Shaping a minibinder against a bacterial YCII-related domain-containing protein

The starting design is an 88-residue minibinder that lays two helices and a loop against its target, a YCII-related domain-containing protein from bacteria. All structures and outcomes here are computed, and none has been measured in the lab.

Target sequence: MKKGDKLFVRIDYKNNELETTSQDFQDHVEYLKGVAAERYFVGGGFNNATSGMIIFEAKDLEDAKLISQKDPIIERNLYTTEVYEWELLILSDF

Starting design: SLLQDVKDYMYFVVRNEGPESEEELFEEVTEYVVMYYRFEYGYLGEEGERALRQAIDEMKDFIMDSFEELLELVAEEEEEEGGEEESQ

From the binder's first helix, Tyr9 and Phe12 rest against a target helix, between them covering Ser22, Phe25, Gln26, Val29 and Glu30. Further along, the binder's Asn16 hydrogen bonds to target Glu30, and its Glu17 pairs with target Lys33. The second helix brings Tyr32, Met35, Tyr36, Phe39 and Glu40 to the surface, and Tyr43 in the following loop lies against the target's Asn47 and Asn48. Mutations always refer to the binder, and each mutant is built on, and compared with, the best design so far.

The first mutant, Tyr43Phe, is predicted to bind about as tightly as the starting design. Phenylalanine is tyrosine without the hydroxyl, and the ring still rests against the target's Asn47 and Asn48, which suggests that the hydroxyl adds little. The binder's Glu40 picks up a contact with target Glu19, to no clear effect. Tyr43 stays.

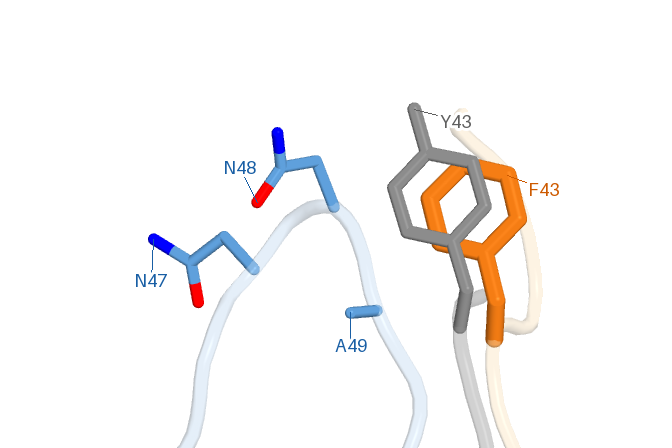
Tyr43Phe beside the target's Asn47, Asn48 and Ala49, with the old side chain gray, the new one orange and target residues blue, as in all the close-ups. Here and below, any dashes link polar atoms that lie close in one sampled model; a bond that most other predictions lack is treated as absent in the text.

With Phe39Asn, predicted binding is much weaker. The binder's Phe39 sits among the target's Thr20, Phe25, His28, Ile73 and Tyr79, and its backbone hydrogen bonds to Tyr79. With asparagine, the binder has no reliable modelled placement. A small amide probably cannot fill this largely hydrophobic site, so the mutation is dropped.

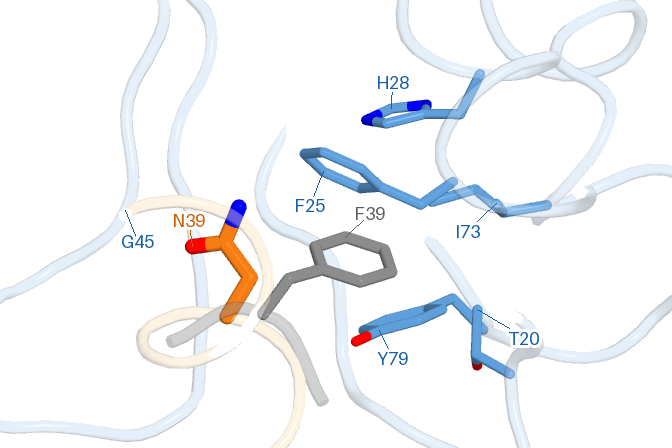
Phe39Asn laid onto the earlier pose, among the target's Thr20, Phe25, His28, Gly45, Ile73 and Tyr79.

Phe39Glu is predicted to bind far more weakly, and its position on the target is uncertain. Glutamate is longer than asparagine, but in the old pose it would put a negative charge near the target's Phe25 and Ile73. Taking a carboxylate out of water is generally costly without a good partner for it.

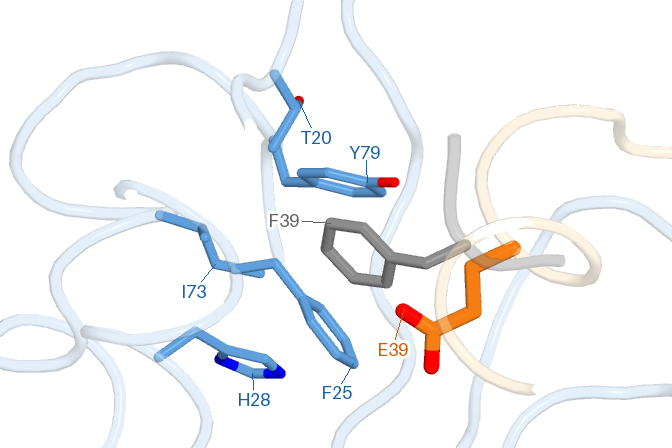
Phe39Glu laid onto the earlier pose, with the target's Thr20, Phe25, His28, Ile73 and Tyr79.

For Phe39Gln, the prediction is again much weaker binding, with no dependable pose. Glutamine has the reach of glutamate without the charge, so charge alone cannot explain the losses at this position. All three replacements trade a broad hydrophobic ring for a polar group, and that is the likelier cause. Phe39 is retained.

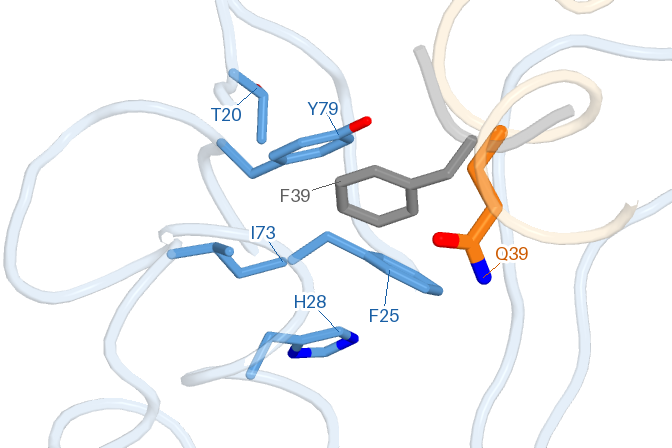
Phe39Gln laid onto the earlier pose, surrounded by the target's Thr20, Phe25, His28, Ile73 and Tyr79.

Glu17Tyr is predicted to bind more weakly. The binder's glutamate forms a salt bridge with target Lys33, which a neutral tyrosine cannot do. The mutant has no trustworthy pose to inspect, but the lost charge pair is a reasonable explanation, and Glu17 remains.

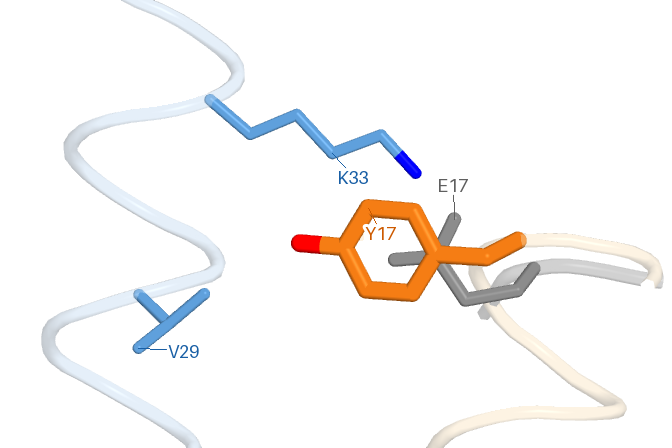
Glu17Tyr near the target's Val29 and Lys33.

Combining Tyr36Leu, Phe39Thr and Glu40Asn gives far weaker predicted binding. The binder's Tyr36 covers the target's Thr21, Ser22 and Phe25 and hydrogen bonds to the backbone of Thr20 and Ser22. Its Glu40 bonds to the Thr20 backbone and pairs with target Lys14, though it also lies near the like-charged Glu19. The mutant cannot be placed with confidence and is discarded. Losing Phe39 might be enough to explain this, but the three effects cannot be separated.

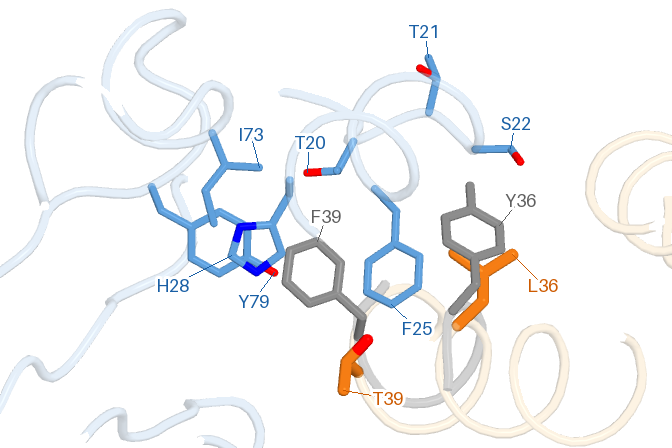
Phe39Thr and Tyr36Leu laid onto the earlier pose, with the target's Thr20, Thr21, Ser22, Phe25, His28, Ile73 and Tyr79.

A mutant carrying Phe12Gln, Tyr36Ile and Glu40Ser is expected to bind much more weakly. It keeps Phe39, yet has no convincing pose, so that ring alone seems unable to hold the complex together. Gone are the binder ring that lay across the target's Gln26, Val29 and Glu30, the ring beside target Phe25, and the salt bridge to target Lys14. Any of these losses could matter, and none of the mutations is kept.

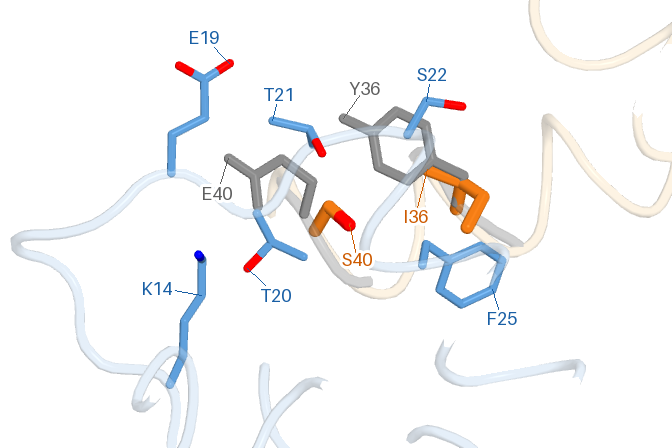
Glu40Ser and Tyr36Ile laid onto the earlier pose, near the target's Lys14, Glu19, Thr20, Thr21, Ser22 and Phe25.

Tyr9Val weakens the predicted binding. The binder's tyrosine hydrogen bonds to both the side chain and the backbone of target Ser22, while leaning on Ser22, Phe25 and Gln26. With valine, the pose becomes doubtful. Valine is hydrophobic but short, so it may not reach that surface, and its branching suits a helix poorly. The starting design still leads.

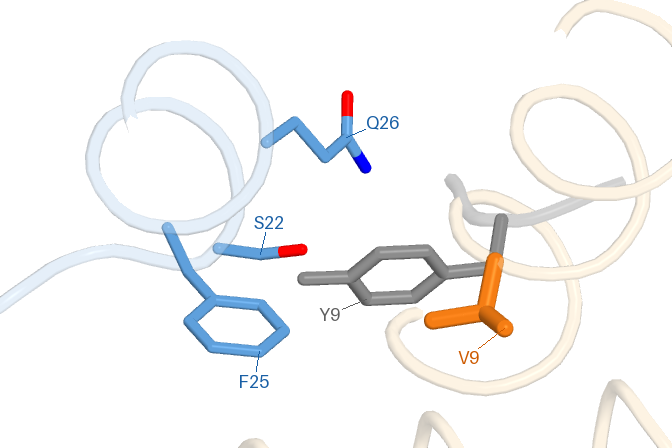
Tyr9Val facing the target's Ser22, Phe25 and Gln26.

Together, Tyr9Asp, Phe12Met and Asn16Met are predicted to bind more weakly. The first helix gives up two rings that touched the target, along with the hydrogen bond from Asn16 to target Glu30, and no clear placement emerges. A short, charged aspartate looks ill suited to the target's Phe25, but either methionine could also contribute. This set is left behind.

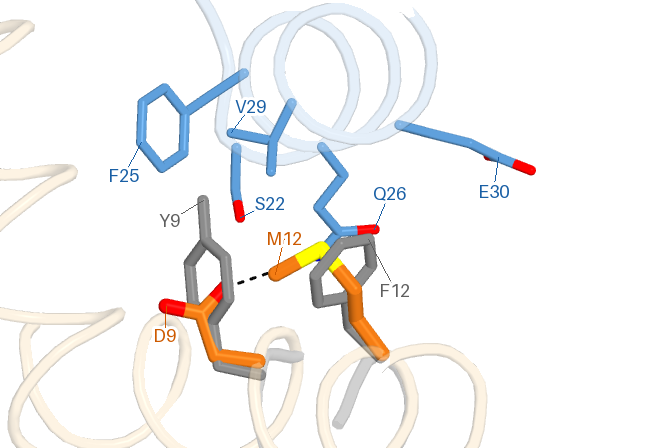
Tyr9Asp and Phe12Met along the target's Ser22, Phe25, Gln26, Val29 and Glu30.

Tyr43Pro is predicted to bind more tightly and becomes the best design so far. Where tyrosine touched the target's Asn47 and Asn48, proline settles against Ala49 and Thr50. Nearby, the binder's Glu40 gains a hydrogen bond to target Thr20 and loses its salt bridge to Lys14. The binder's Tyr36 also loses its bond to the Thr20 backbone, and its Phe39 slips away from target His28. That mixed balance does not explain the gain by itself. Proline restricts the backbone, so it may hold the loop in a shape that fits.

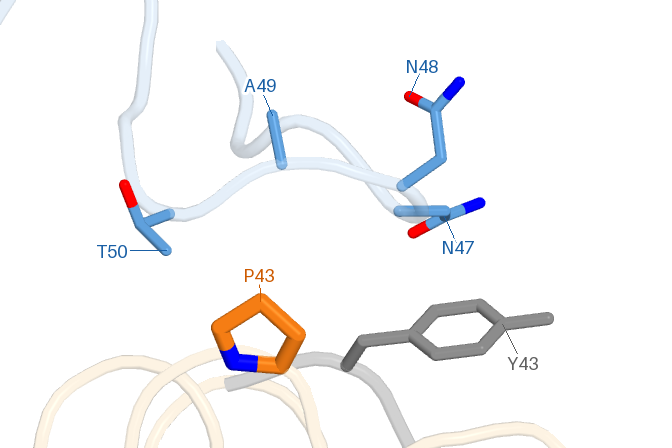
Tyr43Pro beside the target's Asn47, Asn48, Ala49 and Thr50.

Adding Phe12Asn, Glu17Leu and Glu40Leu makes the predicted binding weaker. These remove the binder's ring over target Val29, its salt bridge to Lys33 and its hydrogen bond to Thr20, and the pose is no longer reliable. The result agrees with the earlier loss on replacing Glu17, though it cannot be pinned on one position. Only Pro43 goes forward.

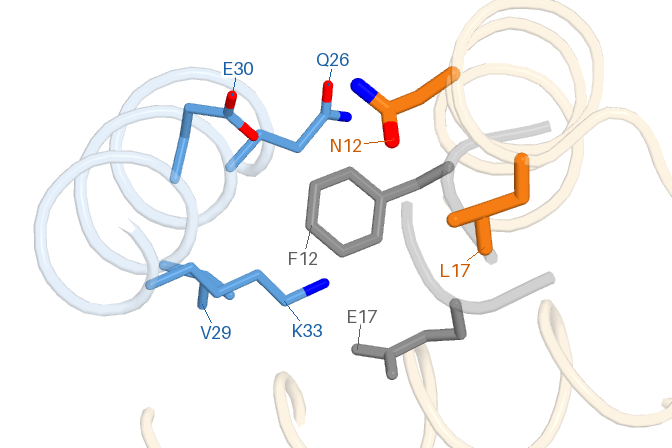
Phe12Asn and Glu17Leu opposite the target's Gln26, Val29, Glu30 and Lys33.

With Asn16Val, Tyr36Phe and Glu40Lys, the binder is predicted to bind more tightly, and all three are carried forward. Its Asn16 had come to only graze the target's Glu30 and Lys33, whereas valine rests against Glu30. Phe36 keeps the ring's contacts with the target's Thr21, Ser22 and Phe25, so the lost hydrogen bond to the Ser22 backbone appears affordable. Lys40 gives up the contacts with target Thr20 and forms a salt bridge with Glu19, the acid that Glu40 sat near at the start. Each change makes chemical sense, but the credit belongs to the group.

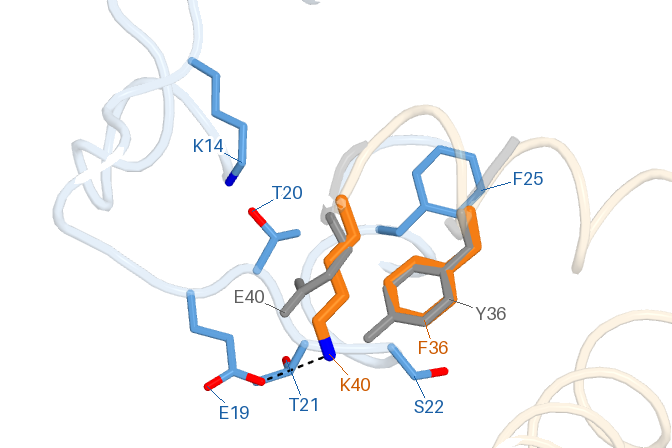
Tyr36Phe and Glu40Lys near the target's Lys14, Glu19, Thr20, Thr21, Ser22 and Phe25.

Phe12Leu, Arg15Lys and Phe36Arg bring a large drop in predicted binding and are rejected. The binder's Arg15 had been forming a salt bridge with target Glu30, and lysine at least keeps that charge. The harshest change chemically is at position 36, where a charged arginine replaces the ring beside target Phe25. It is a natural suspect, though an unproven one, with three mutations and no credible pose.

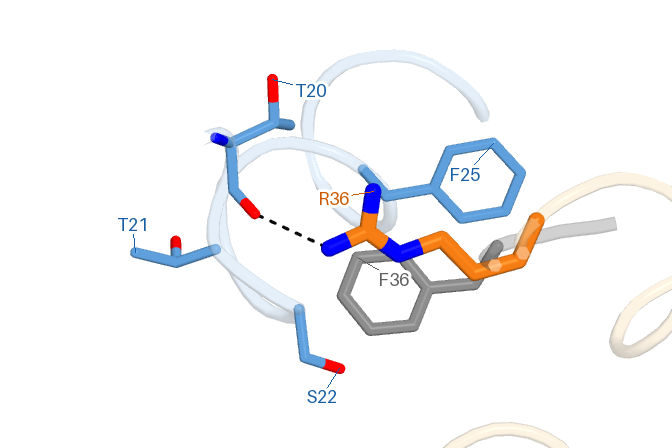
Phe36Arg next to the target's Thr20, Thr21, Ser22 and Phe25.

The mutant with Tyr9Ser, Phe12Leu and Pro43Leu is predicted to bind more weakly. Here there is a pose to read. The binder's Leu12 touches the target's Phe25, Gln26 and Val29, and Leu43 takes over the contacts with Ala49 and Thr50, but Ser9 makes no lasting contact. The binder's Val16 shifts from target Glu30 to Val29, and new hydrogen bonds run from its Asp8 to Ser22 and from its Arg38 to the Phe46 backbone. These apparently fail to offset the vacated space at position 9, the smaller residue at 12 or the freer loop. The set is not kept.

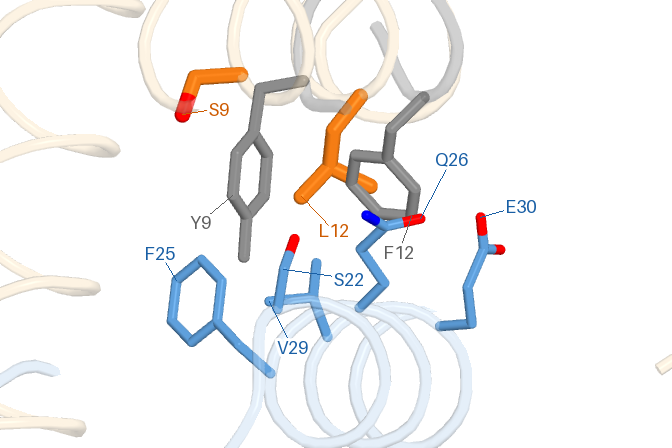
Phe12Leu and Tyr9Ser against the target's Ser22, Phe25, Gln26, Val29 and Glu30.

Tyr9Met tightens the predicted binding and gives a new best design so far. Methionine keeps only the contact with target Phe25, giving up the hydrogen bonds to Ser22, and the binder's Phe12 and Val16 both lose touch with target Glu30. The contacts alone do not account for the gain. Still, methionine is long, flexible and comfortable in a helix, while valine, aspartate and serine are all short. Hydrophobic reach toward Phe25 may matter more here than hydrogen bonding.

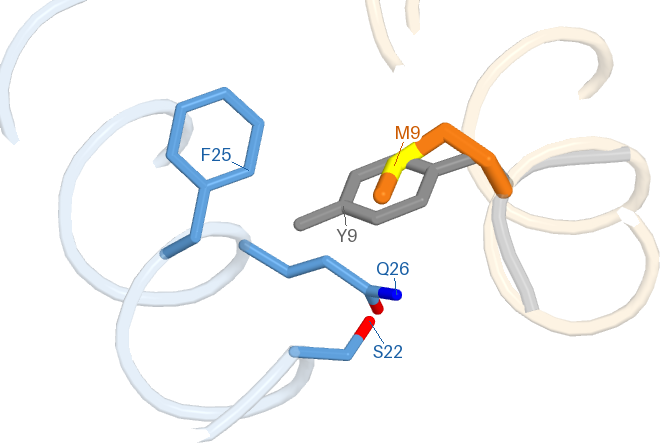
Tyr9Met facing the target's Ser22, Phe25 and Gln26.

Asp8Asn, Tyr32Met and Lys40Met together are predicted to bind more tightly, and all three are adopted. The binder's Asp8 had only brushed the target's Ser22 and Gln26, while Asn8 hydrogen bonds to Gln26 through its own backbone. Tyr32 was by now touching the target's Phe25 and Val29, and Met32 touches just Phe25. Met40 trades the salt bridge with target Glu19 for contact with Thr20, so that charge pair seems dispensable.

The rest of the interface adjusts as well. The binder's Met9 now reaches target Gln26, and its Phe12 and Val16 return to Glu30. In exchange, its Phe36 leaves target Thr21, its Pro43 loses a contact it had acquired with Asn48, and its Phe39 loses the backbone bond to Tyr79.

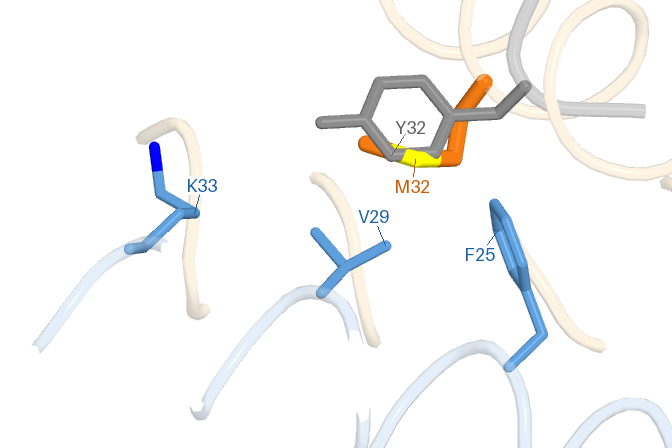
Tyr32Met near the target's Phe25, Val29 and Lys33.

Met32Tyr, which restores the original residue, is predicted to bind far more weakly. Tyrosine still touches target Phe25, and the contacts with the target's Thr21, Asn48 and Tyr79 return, but the binder's Met9 loses Gln26 and its Val16 loses Glu30. Because Asn8 and Met40 are unchanged, this isolates Met32 as important in the current design. The contacts do not explain so large a drop. Perhaps the rigid ring keeps the first helix from settling as it does with methionine. Met32 stays.

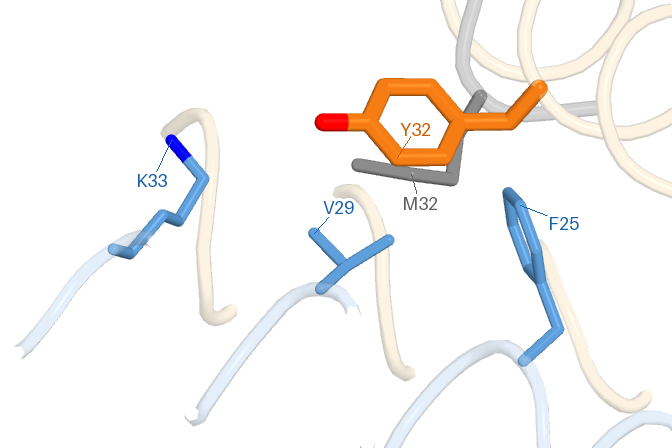
Met32Tyr with the target's Phe25, Val29 and Lys33.

The best design overall carries Asp8Asn, Tyr9Met, Asn16Val, Tyr32Met, Tyr36Phe, Glu40Met and Tyr43Pro. It is predicted to bind much more tightly than the starting design, and its interface is modelled with confidence.

Final design: SLLQDVKNMMYFVVRVEGPESEEELFEEVTEMVVMFYRFMYGPLGEEGERALRQAIDEMKDFIMDSFEELLELVAEEEEEEGGEEESQ

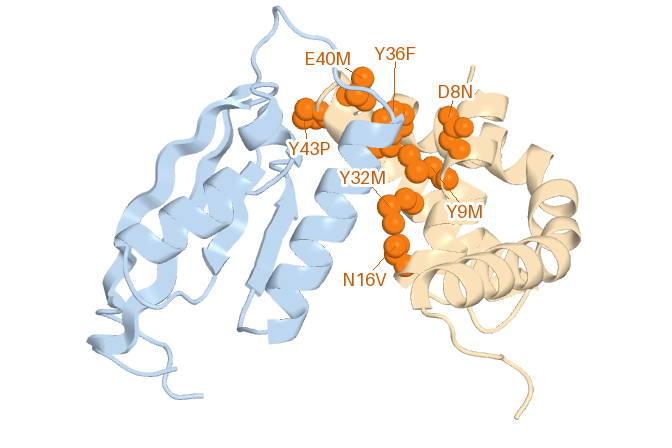
The whole final complex, with the target pale blue, the binder pale orange and the side chains that differ from the start as orange spheres.

What the predictions favor for this target is a hydrophobic cluster around its Phe25, supplied by the binder's Met9, Met32, Met35, Phe36 and Phe39. Position 39 has the clearest requirement: keep the aromatic ring among the target's Thr20, Phe25, His28, Ile73 and Tyr79, and avoid polar or charged replacements. At binder positions 9 and 32, flexible methionine is favored over tyrosine, and short side chains at 9 are best avoided. Phenylalanine at 12 and an aromatic ring at 36 look worth keeping, although these positions were only changed alongside others.

Around that core, the predictions favor an acid at binder position 17 facing target Lys33, and proline at 43 against the target's Ala49 and Thr50. The final model also pairs the binder's Arg15 with target Glu30 and its Arg38 with Asn47, and uses Asn8, Val16 and Met40, but none of these was tested alone. Avoid preserving every hydrogen bond at the expense of fit, since several were given up in mutants predicted to bind more tightly.